Mutations at the interface of a minibinder and a CASTOR ACT domain-containing protein

The starting design is a helical minibinder of 93 residues, directed at a CASTOR ACT domain-containing protein, of which the target sequence may represent a single domain. All structures and binding effects described here are model predictions, and experiments might show otherwise.

Target sequence: MTEKIEDVIKTSSILIHPGRYIYLKTTDKNLANHFFVSQDKDETSIVTEEKNLNSVKYSDSVGWFKLIEIKLSVPFLQGFLSRVIKPIADAGFNTLIVSTFSKDYILIKENNIKEVTIILKQMGFKEVIEQ

Starting design: ESRLKRLLKILLKAIIDSIKDFSDDDEEVKALKKIAKKALKVVEKADDDEDDDDLKKKVAKALADVAKLWNSSDPKVKRVKEQLNDIFEYVSN

The binder lays its first and fourth helices against two helical stretches of the target and the adjoining loop residues. From helix 1, Arg3 reaches the target's Gly92 and Phe93, Ile10 rests on Asp90 and Ala91, and Leu7, Leu11 and Ile15 line the target helix bearing Glu115, Ile118, Ile119 and Gln122. Helix 4 meets that same helix through Gln83 and Tyr90. Throughout, mutated positions belong to the binder and the residues they contact belong to the target. Each design is built on, and compared with, the best so far, called the reference.

(1) The first design combines Arg3 to Tyr with Ile87 to Ser. Arg3 hydrogen-bonds to the Gly92 backbone and packs against Phe93, while Ile87, on helix 4, only grazes Gln122. With the reference as the point of comparison, the predicted binding outcome is a loss. The binder adopts a different pose, with hydrogen bonds from Tyr3 to Glu115 and from Ser87 to Gln122, which apparently do not compensate for the original arrangement.

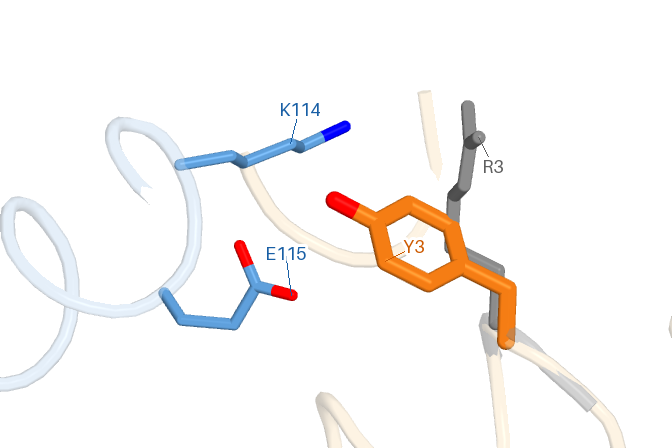
Arg3 to Tyr near target Lys114 and Glu115, with the old binder laid onto the new pose, the old side chain in gray, the new in orange and target residues in blue. Each close-up shows one of several predicted models, with close polar atoms joined by dashes; the text counts only contacts that most of the models share.

(2) Arg3 to Tyr is next made alone, again replacing the side chain that meets Gly92 and Phe93. Introducing it brings a steep decline in predicted binding, and no reliable pose emerges. A rigid aromatic ring may be unable to reach the loop backbone as flexible arginine does.

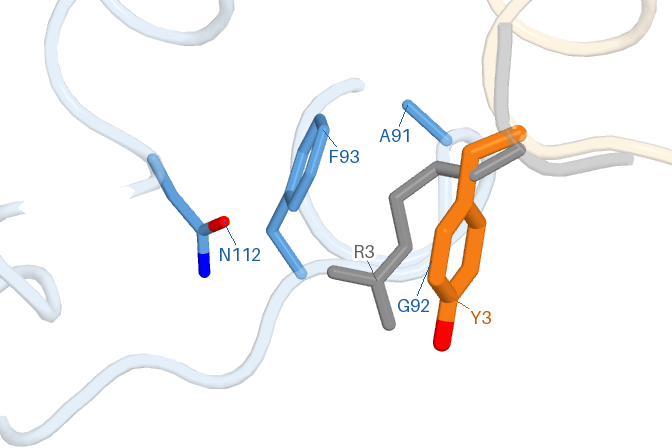
Arg3 to Tyr beside target Ala91, Gly92, Phe93 and Asn112.

(3) Arg6 to Gln alters a helix 1 residue in marginal contact with Asp90, Ala91 and Gly92. In summary, the prediction is a setback. Gln6 only brushes Asp90, although the backbone of binder Leu11 gains a hydrogen bond to Gln122. The contacts explain little here, but losing a positive charge near the acidic Asp90 may matter.

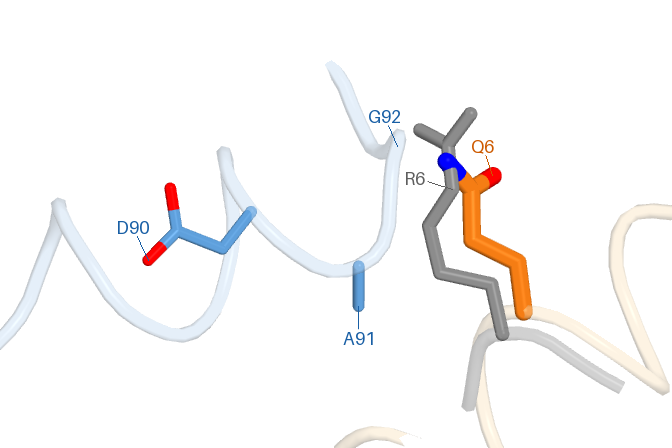
Arg6 to Gln with target Asp90, Ala91 and Gly92.

(4) Leu7 to Gly is paired with Leu11 to His. Leu7 lies against Glu115 and Ile119, and Leu11 against Ile118, Ile119 and Gln122. Taken together, the mutations appear to disfavor binding strongly, and the model cannot place the binder with confidence. Glycine removes hydrophobic surface and tends to destabilize helices, while histidine brings a polar ring toward the target's isoleucines; either could be responsible.

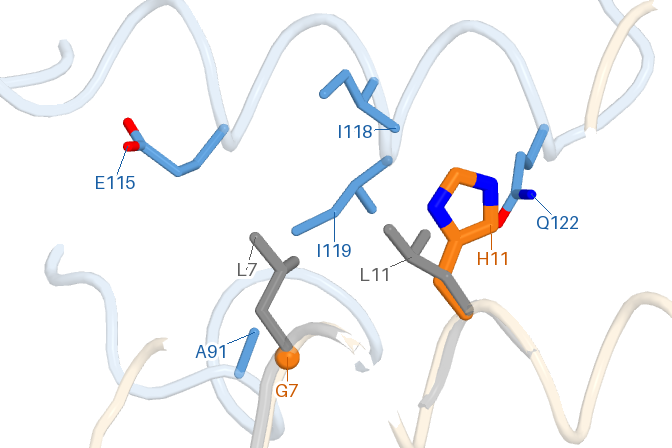
Leu7 to Gly and Leu11 to His, laid onto the earlier design's pose, with target Glu115, Ile118, Ile119 and Gln122.

(5) Arg3 to Leu and Leu11 to Ile change the contact with the Gly92 loop and that with Ile118, Ile119 and Gln122. Carrying both, the binder is expected to attach far less firmly, and its pose is uncertain. Leucine offers no side-chain hydrogen bond to the loop, and isoleucine branches close to the backbone, where it may crowd the interface. The two effects cannot be separated.

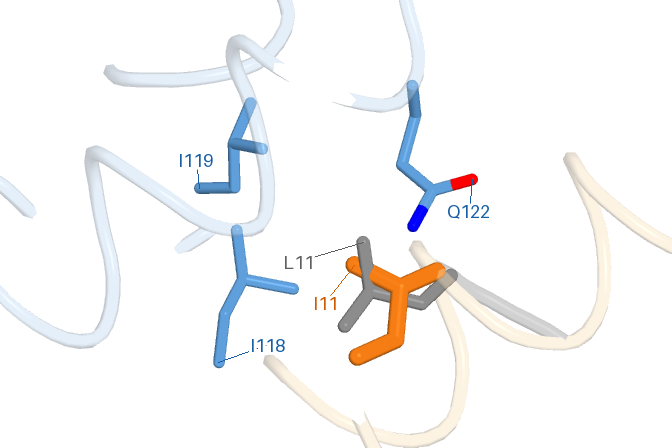
Leu11 to Ile facing target Ile118, Ile119 and Gln122.

(6) Arg6 to Asp accompanies Ile10 to Tyr. Ile10 packs on Asp90 and Ala91, which Arg6 touches only lightly. Against the reference, the computed outcome is a large loss, again without a dependable pose. Plausibly, the new carboxylate repels the target's Asp90, or tyrosine is too bulky for the space over Ala91.

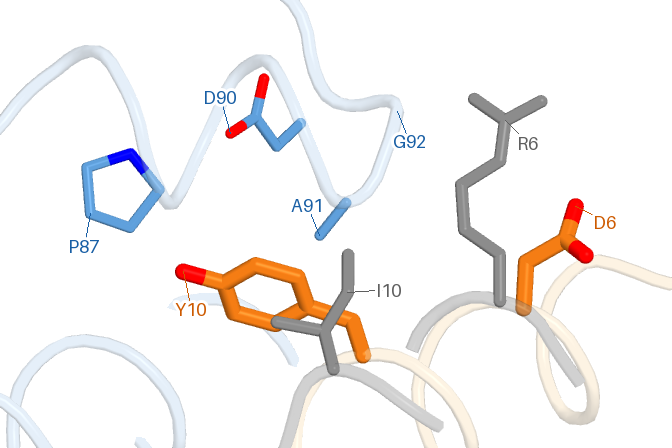
Arg6 to Asp and Ile10 to Tyr near target Pro87, Asp90, Ala91 and Gly92.

(7) Leu7 to Phe and Gln83 to Tyr place an aromatic ring on each contacting helix. Leu7 rests on Glu115 and Ile119, and Gln83 hydrogen-bonds to the Gln122 backbone. Introducing the pair yields a predicted improvement in binding, and this design becomes the reference. Phe7 keeps leucine's partners and also reaches Phe93 and Ile118, while Tyr83 retains the hydrogen bond and adds packing on Gln122. Elsewhere in the binder, the Leu11 backbone bonds to Gln122 and Ile10 loses its packing on Ala91. Fuller coverage of the target's hydrophobic surface is a likely cause, though neither mutation is isolated.

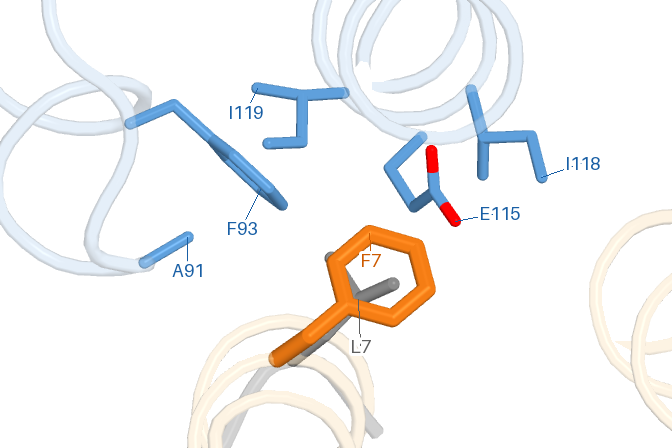
Leu7 to Phe among target Ala91, Phe93, Glu115, Ile118 and Ile119.

(8) Arg79 to Gln and Asp86 to Val both fall on helix 4, where Arg79 skims Gly124 and Asp86 skims Ile118 and Lys121. The prediction amounts to a neutral change, and the reference stands. Val86 packs on Ile118, and Gln79 makes no lasting contact. These peripheral positions may contribute little, or their effects may cancel.

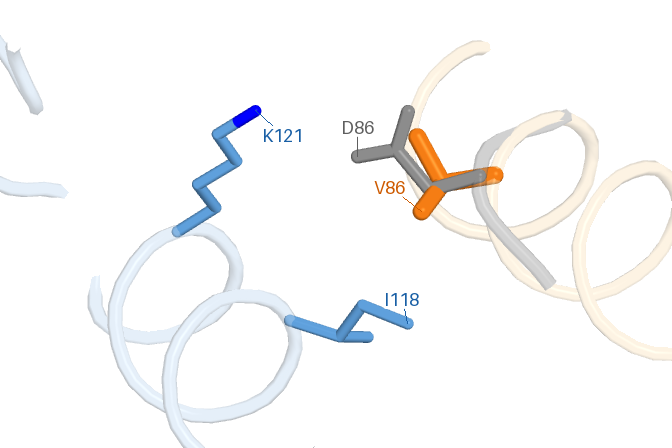
Asp86 to Val beside target Ile118 and Lys121.

(9) Arg6 to Leu is combined with Leu11 to Gln. In the present reference, Arg6 hydrogen-bonds to the Asp90 backbone and packs on Ala91, while Leu11 covers Ile118 and Ile119 and bonds through its backbone to Gln122. Jointly, the mutations appear to disfavor binding in the model. Leu6 keeps only the Ala91 contact, and Gln11 merely packs on Gln122. The lost hydrogen bonds, or a polar amide near the isoleucines, could account for the decline.

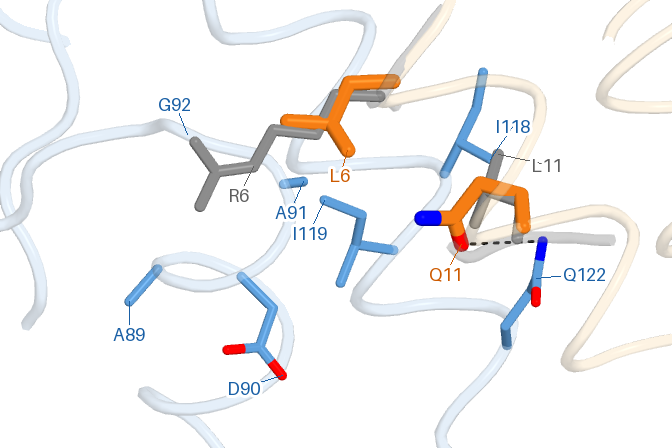
Arg6 to Leu and Leu11 to Gln with target Asp90, Ala91, Ile118, Ile119 and Gln122.

(10) Tyr90 to Gln replaces a helix 4 residue that hydrogen-bonds to Glu115 and packs on both Glu115 and Ile118. With glutamine there, the binder is predicted to hold much less firmly, and no convincing pose is found. Glutamine can donate a hydrogen bond, but probably lacks the reach and flat packing surface of tyrosine.

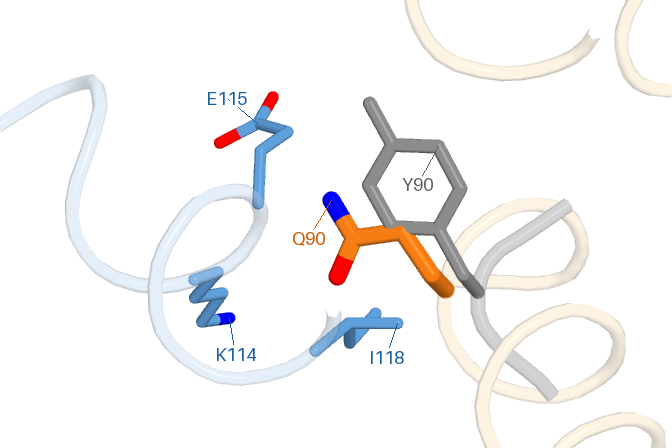
Tyr90 to Gln near target Lys114, Glu115 and Ile118.

(11) Arg3 to Pro and Ala14 to Lys both lie on helix 1. Arg3 here packs on Phe93, and Ala14 scarcely meets Gln122. Relative to the reference, the modelled outcome is a loss. Pro3 has no stable contact with the target, and Lys14 remains as marginal as alanine. Disengagement from the loop is a plausible cause, although a cost from lysine cannot be excluded.

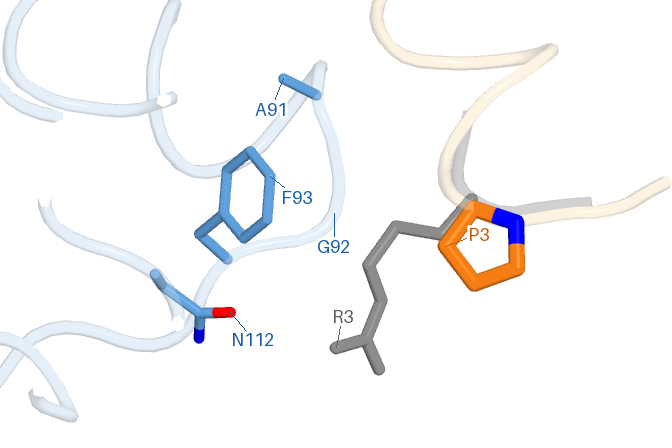
Arg3 to Pro with target Ala91, Gly92, Phe93 and Asn112.

(12) Tyr90 to Phe removes only the hydroxyl from the residue that bonds to Glu115 and lies against Ile118. Its introduction produces a sharp decline in predicted binding. Phe90 still packs on both target residues, but the hydrogen bond is gone. This clean comparison suggests that the bond between hydroxyl and carboxylate is central to the interface.

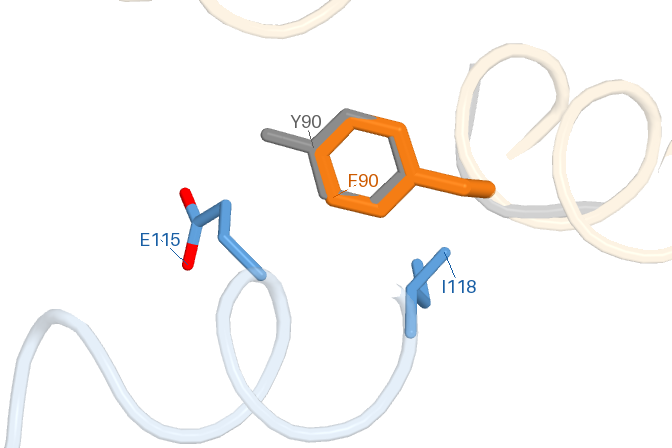
Tyr90 to Phe against target Glu115 and Ile118.

(13) Leu11 to Ala shortens the side chain that covers Ile118 and Ile119, at a position whose backbone bonds to Gln122. The predicted result is an improvement, and the design becomes the reference. Ala11 gives up the isoleucine contacts but keeps the backbone bond. Binder Ile10 regains Ala91, and Tyr83 now packs on Lys121 and hydrogen-bonds to its backbone. With Phe7 already covering both isoleucines, a smaller residue may let the helices settle more snugly onto the target.

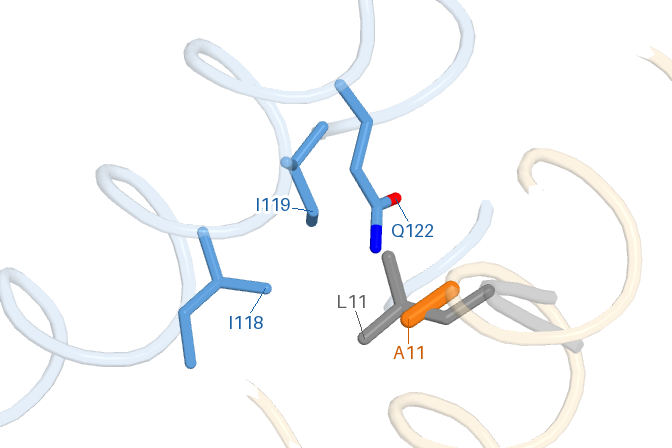
Leu11 to Ala opposite target Ile118, Ile119 and Gln122.

(14) Tyr83 to Phe and Tyr90 to Arg replace the tyrosines that hydrogen-bond to the Lys121 backbone and to Glu115, respectively. Considered as a pair, they appear strongly unfavorable to predicted binding. Phe83 still packs on Lys121 and Gln122 but makes no hydrogen bond, and Arg90 forms a salt bridge with Glu115 while abandoning Ile118. Binder Asp86 gains packing on Ile118, whereas Arg3 loses its packing on Gly92 and Ile15 on Gln122. The salt bridge seems unable to offset these combined losses.

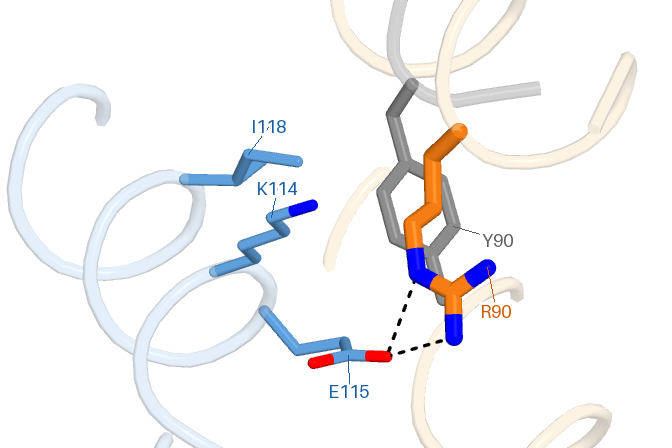
Tyr90 to Arg with target Lys114, Glu115 and Ile118.

(15) Arg6 to Ile is made with Ala11 to Gly. Arg6 bonds to the Asp90 backbone and packs on Ala91 and Gly92, and the Ala11 backbone bonds to Gln122. Carrying these mutations, the binder is expected to attach far more weakly. Both hydrogen bonds disappear, leaving Ile6 on Ala91 and Gly11 hardly touching Gln122. Binder Arg3 also releases Gly92, and Ile15 releases Gln122. Helix 1 seems to loosen along its length, perhaps partly through glycine's flexibility.

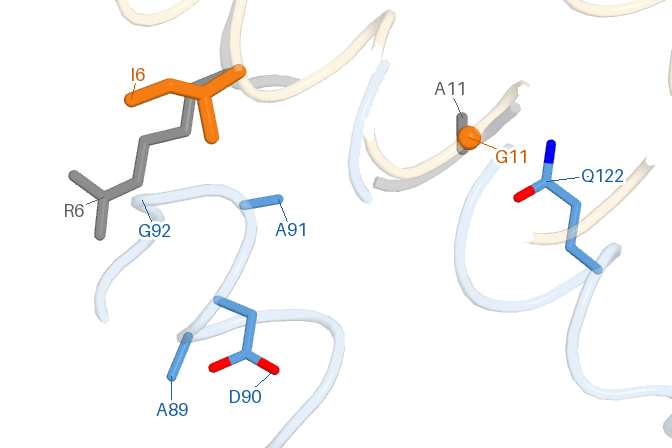
Arg6 to Ile and Ala11 to Gly near target Asp90, Ala91, Gly92 and Gln122.

(16) Ala11 to Val is joined by Asp86 to Pro. Ala11 makes its backbone bond to Gln122, while Asp86 sits at the fringe of Ile118 and Lys121. Compared with the reference, the predicted outcome is a loss. Val11 packs on Ile119 and Gln122 without that bond, and Pro86 just grazes Ile118. Binder Tyr83 loses its bond to Lys121, and Arg3 its packing on Gly92. Valine may undo the snug fit, or proline may distort helix 4.

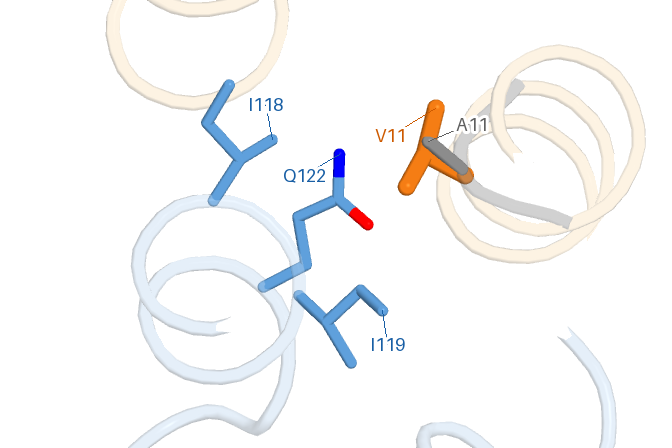
Ala11 to Val facing target Ile118, Ile119 and Gln122.

(17) Ala64 to Lys alters a residue on helix 3 that has no persistent contact with the target. Introducing it gives no appreciable shift in computed binding, and it is not retained. Lys64 likewise stays clear of the target, which probably explains the indifference.

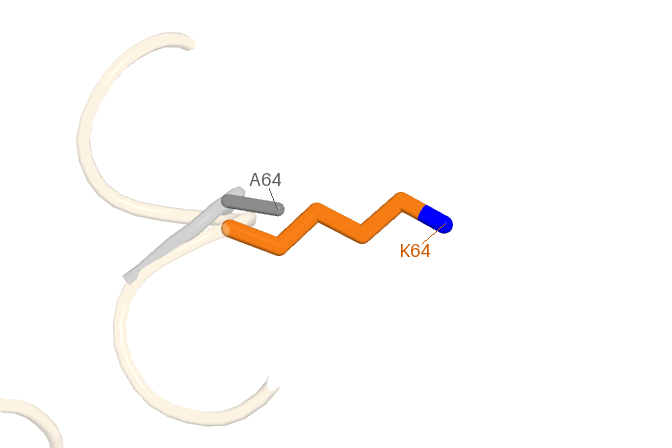
Ala64 to Lys, with no target residue close enough to be drawn.

(18) Arg3 to Gln and Ile10 to Val shorten side chains on helix 1. Arg3 bonds to the Gly92 backbone and packs on Gly92 and Phe93, and Ile10 rests on Asp90 and Ala91. Overall, the prediction is an improvement, making this design the reference. Gln3 preserves the packing and bonds instead to the Ala91 backbone, while Val10 adds Pro87 to its partners. The shorter residues may fit this surface better, though neither can be credited alone. Position 3 apparently needs no positive charge.

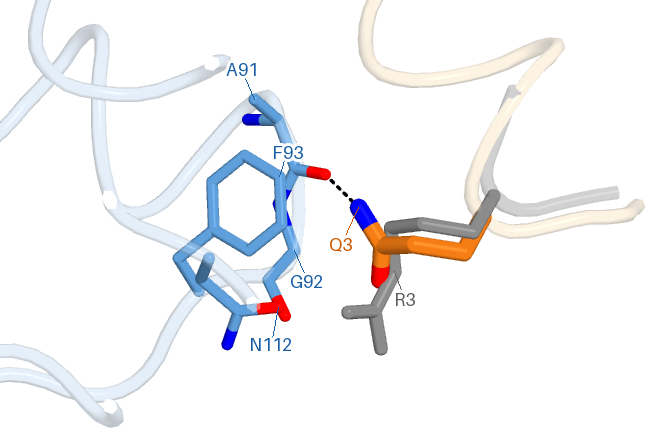
Arg3 to Gln beside target Ala91, Gly92, Phe93 and Asn112.

(19) Leu8 to Phe, on helix 1, is combined with Ala64 to Lys, on helix 3; neither original residue steadily contacts the target. Together they appear neutral for predicted binding, and the reference is unchanged. Neither replacement engages the target, suggesting that even on a contacting helix, added bulk achieves little unless it faces the interface.

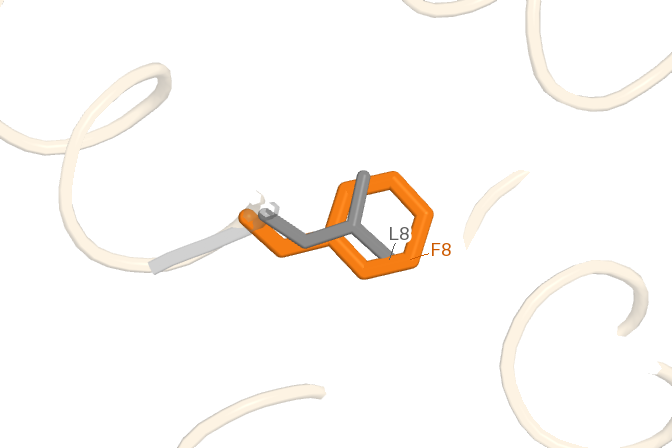
Leu8 to Phe, with no target residue near enough to be shown.

The best design overall is design 18, which carries Arg3 to Gln, Leu7 to Phe, Ile10 to Val, Leu11 to Ala and Gln83 to Tyr. Its predicted binding is far better than that of the starting design, and its interface is modelled with confidence.

Final design: ESQLKRFLKVALKAIIDSIKDFSDDDEEVKALKKIAKKALKVVEKADDDEDDDDLKKKVAKALADVAKLWNSSDPKVKRVKEYLNDIFEYVSN

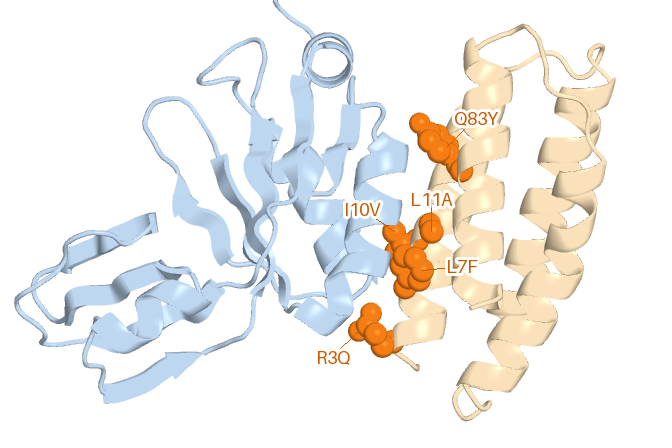
The whole final complex, with the target in pale blue, the binder in pale orange and the side chains that differ from the start as orange spheres.

For this target, the predictions favor an aromatic center flanked by small residues and well-placed hydrogen bonds. On binder helix 1, phenylalanine at position 7 spans the target's Phe93, Glu115, Ile118 and Ile119. Beside it, the preferred residues are valine at 10, over Pro87, Asp90 and Ala91, and alanine at 11, whose backbone bonds to Gln122, with Ile15 packing on that same glutamine. Positions 3 and 6 suit flexible hydrogen-bond donors, here glutamine and arginine, that reach the backbone of target Ala91 and Asp90. On helix 4, tyrosine is favored at 83, against Lys121 and Gln122, and especially at 90, where its hydroxyl meets Glu115. Of these preferences, only Ala11 and Tyr90 are directly shown to beat an alternative in the final pose by single mutations, along with Arg6 over glutamine and Arg3 over tyrosine in the starting design; the rest come from combined changes or from the contacts.

The predictions argue against removing the Tyr90 hydroxyl, replacing Arg6, or placing tyrosine at position 3. Glycine or proline in the contacting helices, and branched or polar replacements at position 11, occur only in designs with weaker predicted binding, although always alongside another mutation. Changes at the periphery or away from the target, as at positions 8, 64 and 79, show no predicted benefit.